A tyrosine on a strand, next to a histidine in the adjoining loop, marked the site studied here on 1-(5-phosphoribosyl)-5-((5-phosphoribosylamino)methylideneamino)imidazole-4-carboxamide isomerase from Gammaproteobacteria. The binder was a nanobody of 114 residues. All structures and changes in binding were predicted by computer, and none was measured.

Target sequence: MTPTTVKFHKGAGSLELAYSDESRFTLSGEFLRVHSPSAEVRGHGPGEEVLQHGKNNVKISSLEAAGHYALLIHFDDGHNTGIYSWSYLKELCDQQEEYWEKYLSMLNDAGLSRDPEEQALKFFNP

Starting nanobody: QVQLQESGGGLVQAGGSLRLSCAASGSLGSGFLMGWYRQAPGKQREFVAISDEDEGLVAGSVKGRFTISRDNAKNTVYLQMNSLEPEDTAVYYCNVIDGATSYWGQGTQVTVSA

Backbone model:
């Protein structure tokens, strides 16, 4: 499903999508970054998933059209390999809460954090 | 169900050229993307190029050296790789994006010797 509105919020580094049924969603840079299709698809992907962490400050830096059916999203951490189809973006919109909760659970189970600074503190040598 | 057949990989000397191809068969929608990712040993799979029926996008790291094109009648995508460097050594994967579904080829090895 193709959105009727696509807004890049430069200050927040987020993506706003609206659809013909008047639904409206905001996807954070972090959410998009940790669900990048080039990094992995959760749970049922090709088996080469890499759990992303330390990304709570990541913002979208720019967008490029990838033909007529997708966006290449550039992130301010240098990640720029994700092709987000309009259909995948709709899936992310519809499943945002569920995917976010699963991501946080996976971080907790792995002993990892969204905060890049917290991991640096854990390795502080007394 | 979509099936992808890749060809064109191999061993080449630095400065040389290769042309990869990937033919898609099966049930595809009216608007889909075809392209290429690559994965070097010990690295994450990275975007190389992608195209719909009209327009392509090539990753900045290979812009000017790699060109993507499609034969829409055959549902076949091509990656022309020129001025190859040892850093281009990787398994190259065909990718088809049809709606929210992504299909991947089995990969073809490209090795660029110094």

Residues are numbered sequentially along each chain, without an antibody scheme. At the start, the nanobody's CDR2 loop lay against that target pair, H68 and Y69. Its framework met target T81 and I83, and CDR3 reached target S85 and Y88. Each trial edited the nanobody's parent sequence, meaning the best design so far.

## Trial 1: G99Y and A100P

With G99Y and A100P in CDR3, the nanobody was predicted to bind more weakly. The backbone of G99 had hydrogen-bonded to target S85, and A100 had rested on target Y88. Replacing glycine and adding proline both restrict a loop, but the variant's placement was too uncertain to show what had changed. The parent stayed.

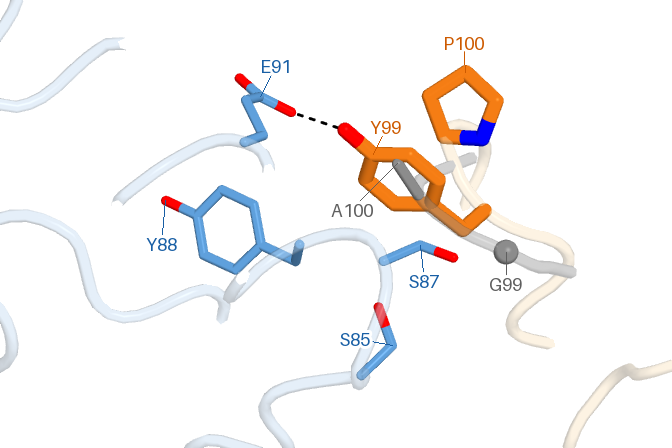
G99Y and A100P near target S85, S87, Y88 and E91, with old side chains gray, new ones orange and target residues blue. Only one of the repeated predictions is pictured each time, with dashes for its possible hydrogen bonds; a bond that most other predictions lack is treated as absent in the text.

## Trial 2: G31W and A100D

G31W and A100D made predicted binding much weaker. G31, in CDR1, had only grazed target Y69, while A100 lay on target Y88. No reliable complex emerged, so the bulk of tryptophan and the cost of a charge against an aromatic ring remained only possible causes.

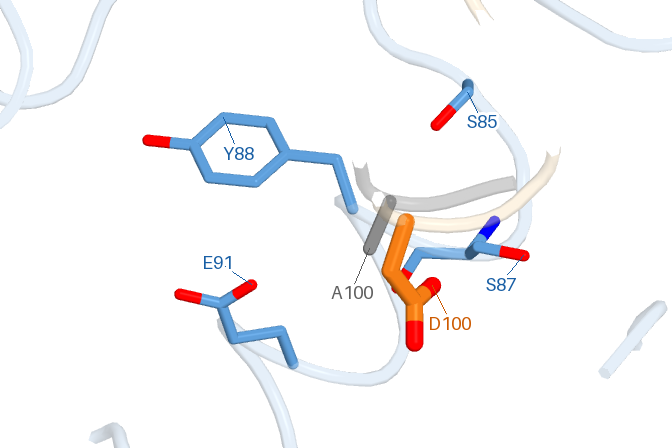
A100D, overlaid on the parent's pose, near target S85 and Y88.

## Trial 3: F32Y and E55D

F32Y and E55D left predicted binding essentially unchanged. Either aromatic residue at binder position 32 merely brushed target Y69. The shorter D55 hydrogen-bonded to target H68, where E55 had packed, but this exchange brought no evident benefit and the parent was retained.

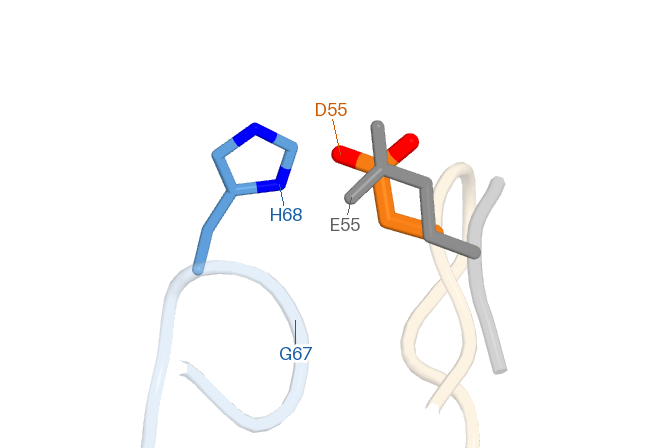
E55D beside target G67 and H68.

## Trial 4: F32I and E55H

The variant carrying F32I and E55H was predicted to bind far more weakly, and it could not be placed with confidence. F32 had made little contact with target Y69, whereas E55 had lain against target H68. That histidine may prefer an acidic neighbor, though losing the ring at 32 could also have disturbed CDR1.

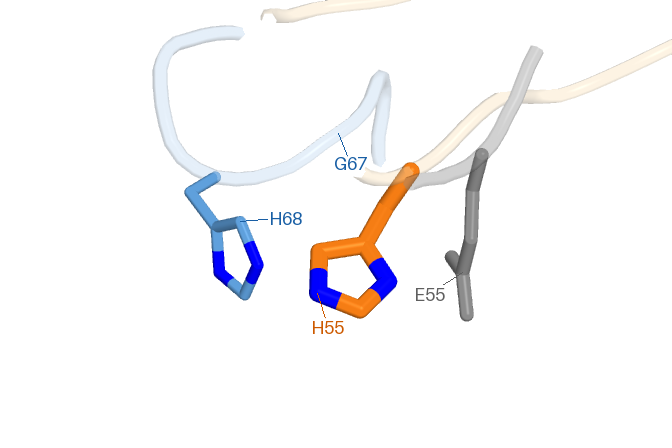
E55H beside target G67 and H68.

## Trial 5: E53F and A100G

Much weaker binding was predicted for E53F with A100G. Binder E53 had both packed against target Y69 and hydrogen-bonded to it, and phenylalanine cannot supply such a side-chain bond. Glycine also removed the methyl group at 100, next to target Y88. Without a dependable structure, either loss could have been responsible.

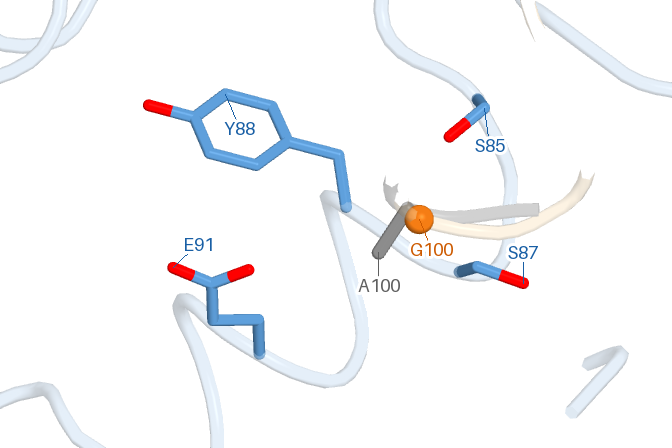
A100G, overlaid on the parent's pose, near target S85 and Y88.

## Trial 6: G31M and A100P

With G31M and A100P, the nanobody was predicted to bind more tightly. M31 packed against target Y69, giving the ring a flexible, nonpolar partner where glycine had offered almost nothing. P100 traded alanine's contact with target Y88 for a backbone hydrogen bond to target R42.

In the framework, Y37, Q44 and W104 gained packing against target T81, E40 and A39, respectively. A100P had also been present in trial 1, so its value may have depended on the accompanying edit. This variant became the parent sequence.

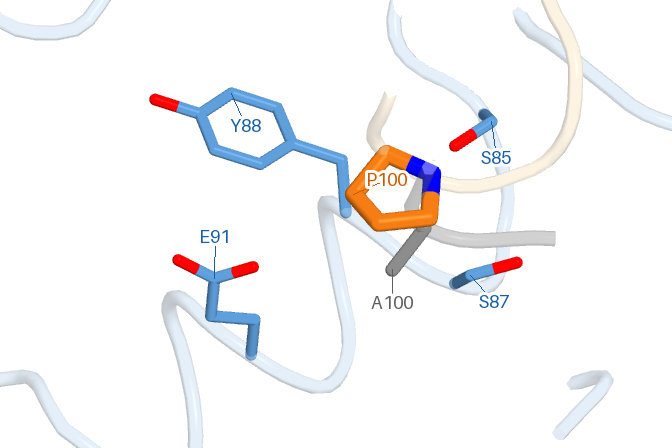
A100P near target S85, S87, Y88 and E91.

## Trial 7: L33P and G99D

Predicted binding became far weaker with L33P and G99D, and no trustworthy arrangement was found. In this parent, L33 lay on target A66 and the G99 backbone bonded to target S85. Proline may have distorted the end of CDR1, or aspartate may have been repelled by nearby target E91.

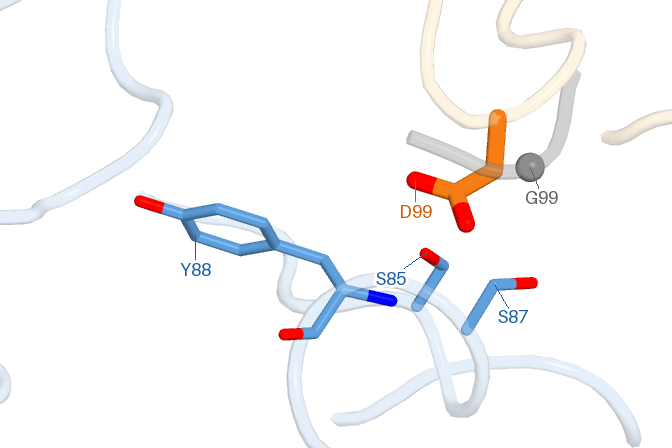
G99D, overlaid on the parent's pose, near target S85, S87 and Y88.

## Trial 8: D52Y and L57R

D52Y and L57R, both in CDR2, were predicted to weaken binding greatly. D52 had fitted against target G67, H68 and Y69, hydrogen-bonding to both the backbone and side chain of H68. L57 had covered target E64, A66 and L72. The new contacts were uncertain, but tyrosine probably could not reproduce that compact polar fit, and arginine brought charge to a partly nonpolar patch.

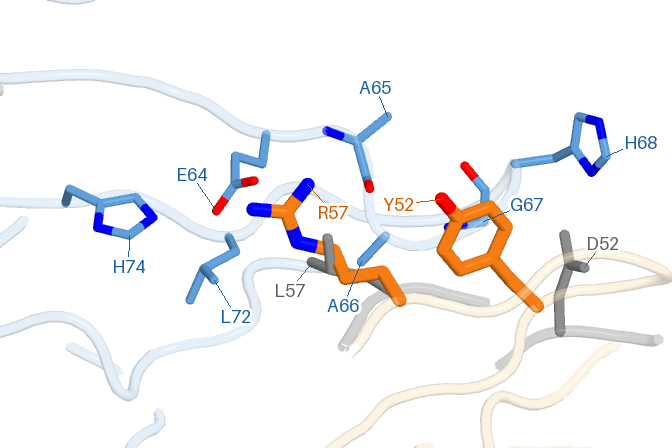
L57R and D52Y, overlaid on the parent's pose, near target E64, A66, H68 and L72.

## Trial 9: E55D and V58Y

The pairing of E55D with V58Y was predicted to bind about as tightly as the parent, which was kept. D55 again replaced packing on target H68 with a hydrogen bond, while neither residue at 58 made a lasting target contact. Together with trial 3, this suggested that either acid suited position 55.

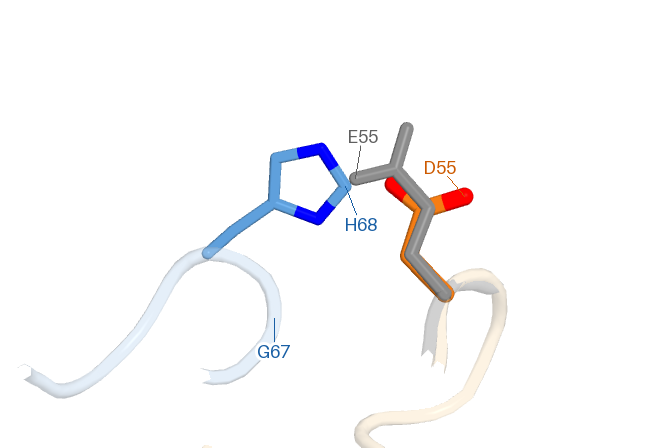
E55D next to target G67 and H68.

## Trial 10: F32Y and G99Y

Tighter binding was predicted for F32Y with G99Y. Y32 still only skimmed target Y69. In place of glycine's backbone bond to target S85, Y99 packed against target S87 and Y88 and hydrogen-bonded to target E91, although P100 lost its bond to target R42.

Tyrosine suited this helix, offering a ring for packing and a hydroxyl for the carboxylate. Those contacts made G99Y the likelier contributor, but it was not tested alone. The same Y99 and P100 had fared worse in trial 1, without M31 and Y32, suggesting that context mattered. Both edits entered the parent sequence.

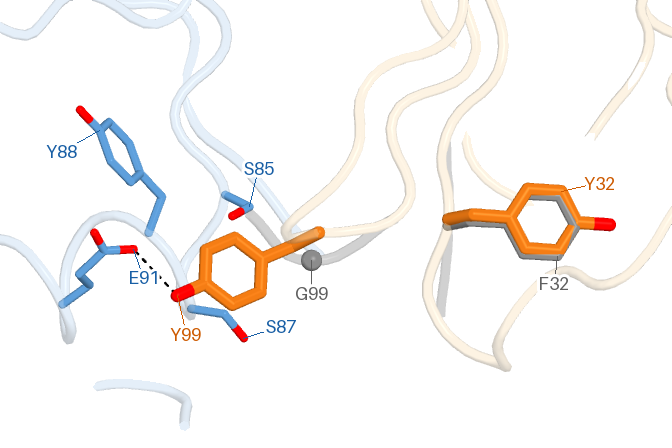
G99Y and F32Y, with target S85, S87, Y88 and E91.

## Trial 11: I50V and E53L

I50V and E53L gave a nanobody predicted to bind much more weakly. I50 had packed on target I83, but the smaller valine made only glancing contact with I83 and A66. L53 kept neither the hydrogen bond nor the packing that E53 had made with target Y69. Both losses plausibly contributed.

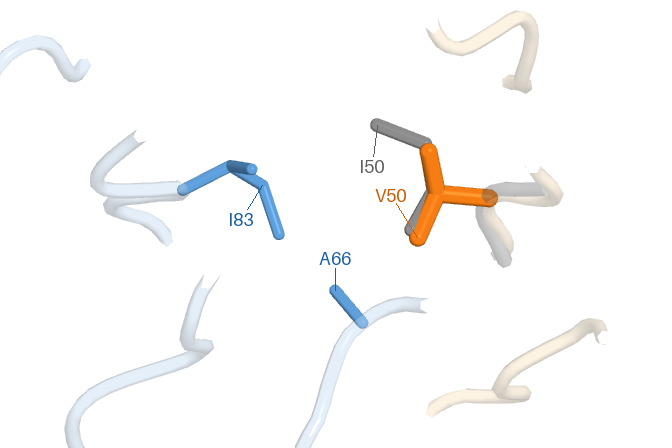
I50V near target A66 and I83.

## Trial 12: V58I and T101K

After V58I in CDR2 and T101K in CDR3, the nanobody was predicted to bind more tightly. Neither position touched the target consistently before or after, so the contacts did not explain the gain. Both edits were carried into the parent sequence.

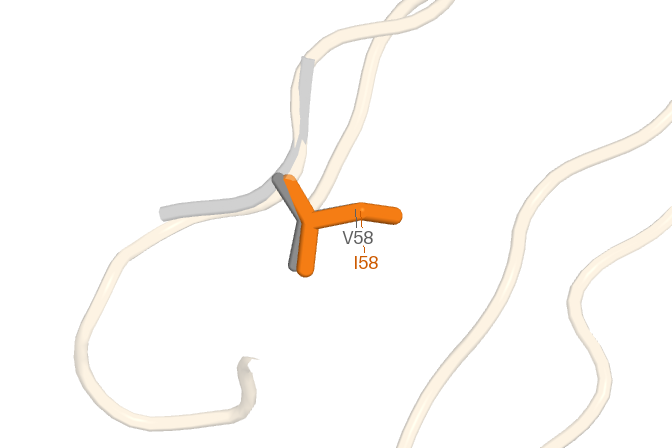
V58I, with no target residue close enough to be drawn.

## Trial 13: M31K and L57F

A large weakening of binding was predicted for M31K with L57F, whose position on the target was unresolved. Lysine introduced charge where M31 had lain on target Y69. Phenylalanine kept position 57 nonpolar, but its rigid ring may have fitted target E64, A66 and L72 less well than leucine.

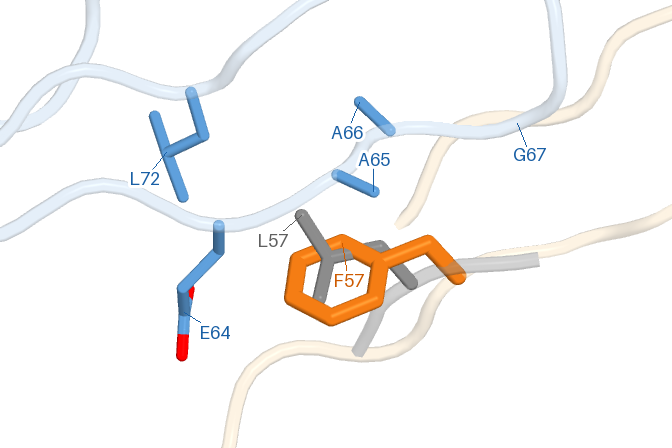
L57F near target E64, A66 and L72.

## Trial 14: D52L and Y99F

With D52L and Y99F, the design was predicted to bind far more weakly and had no well-defined complex. Leucine lacked the carboxylate that D52 had presented to target H68, and phenylalanine lacked the hydroxyl that Y99 had offered target E91. Hydrogen bonding probably mattered at one or both positions.

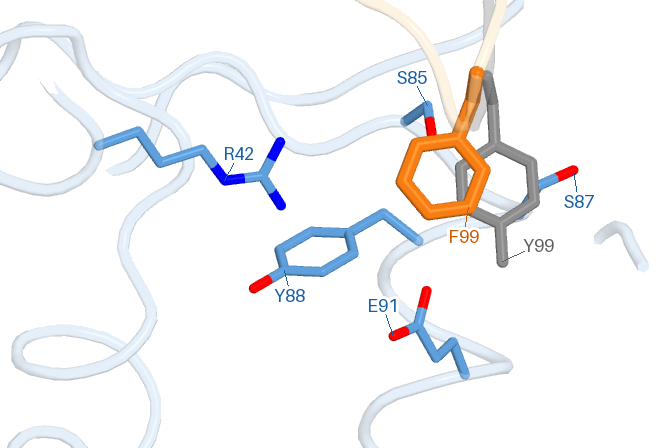
Y99F, overlaid on the parent's pose, near target S87, Y88 and E91.

## Trial 15: D54E and Y99K

D54E and Y99K also made predicted binding much weaker, leaving the geometry in doubt. D54 had scarcely reached target H68, so Y99K seemed the likelier cause. Lysine could in principle pair with target E91, but it had no ring to lay against target S87 and Y88.

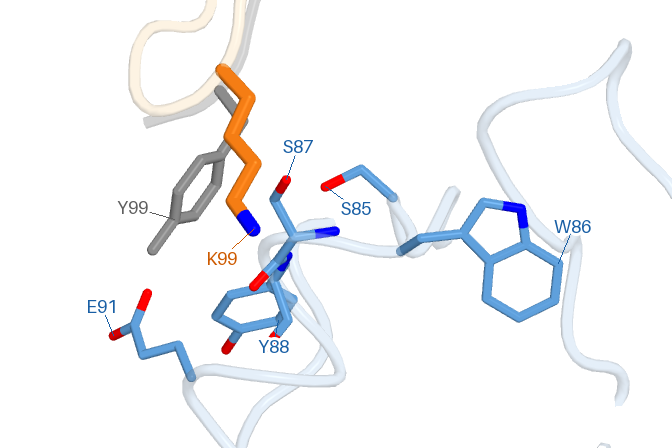
Y99K, overlaid on the parent's pose, near target S87, Y88 and E91.

## Trial 16: I50L and E53M

The nanobody with I50L and E53M was predicted to bind much more weakly, with no settled placement. Leucine changed the branching of the side chain that met target I83, and methionine removed the carboxylate bonded to target Y69. Every nonpolar replacement for E53 had fared badly, though always alongside another edit.

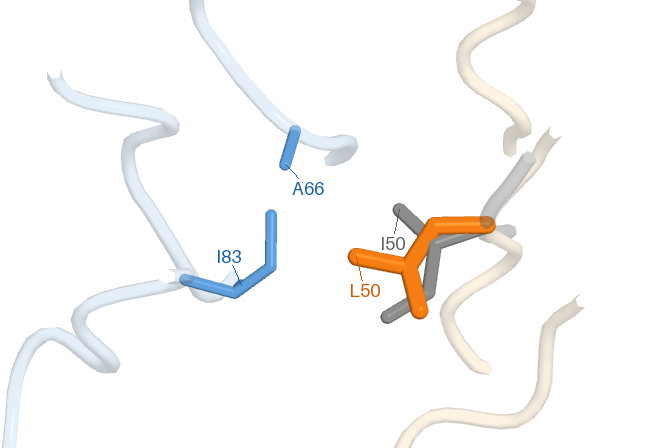
I50L near target A66 and I83.

## Trial 17: D54Y and I97Y

Far weaker binding was predicted for D54Y with I97Y. Y54 packed on target H68, which aspartate had hardly touched, and Y97 kept isoleucine's contact with target I83 while also reaching S85. The contacts did not account for the decline, and the parent was retained.

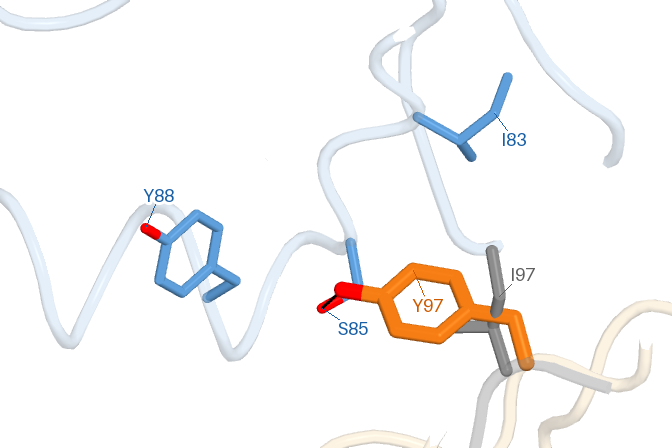
I97Y near target I83, S85 and Y88.

## What the predictions favored

The best design came from trial 12 and carried G31M, F32Y, V58I, G99Y, A100P and T101K. It was predicted to bind far more tightly than the starting nanobody, through a confidently modelled interface.

Final nanobody: QVQLQESGGGLVQAGGSLRLSCAASGSLGSMYLMGWYRQAPGKQREFVAISDEDEGLIAGSVKGRFTISRDNAKNTVYLQMNSLEPEDTAVYYCNVIDYPKSYWGQGTQVTVSA

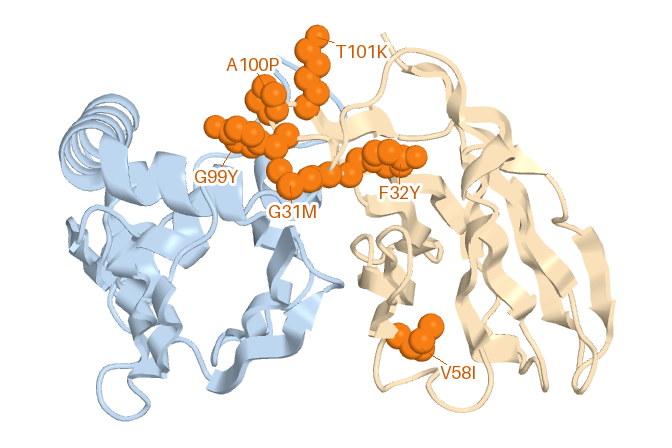
The final complex, with the target pale blue, the binder pale orange and the side chains that differ from the start as orange spheres.

Around target H68 and Y69, the predictions favored hydrogen-bonding acids at binder D52 and E53, either acid at 55, and nonpolar packing from M31 and L33. Over target A66, L72 and I83, they favored the aliphatic side chains of binder I50, L57 and I97, supported by framework F47 and by Y37 at target T81. At the target helix bearing S87, Y88 and E91, they favored binder Y99, with both ring and hydroxyl, beside P100 and in the presence of M31 and Y32.

Since edits came in pairs, these preferences remained inferences. The predictions argued against replacing the acids at binder 52 and 53 with nonpolar or aromatic residues, reshaping the side chains at 50, 57 and 97, and placing charge at 31, 99 or 100.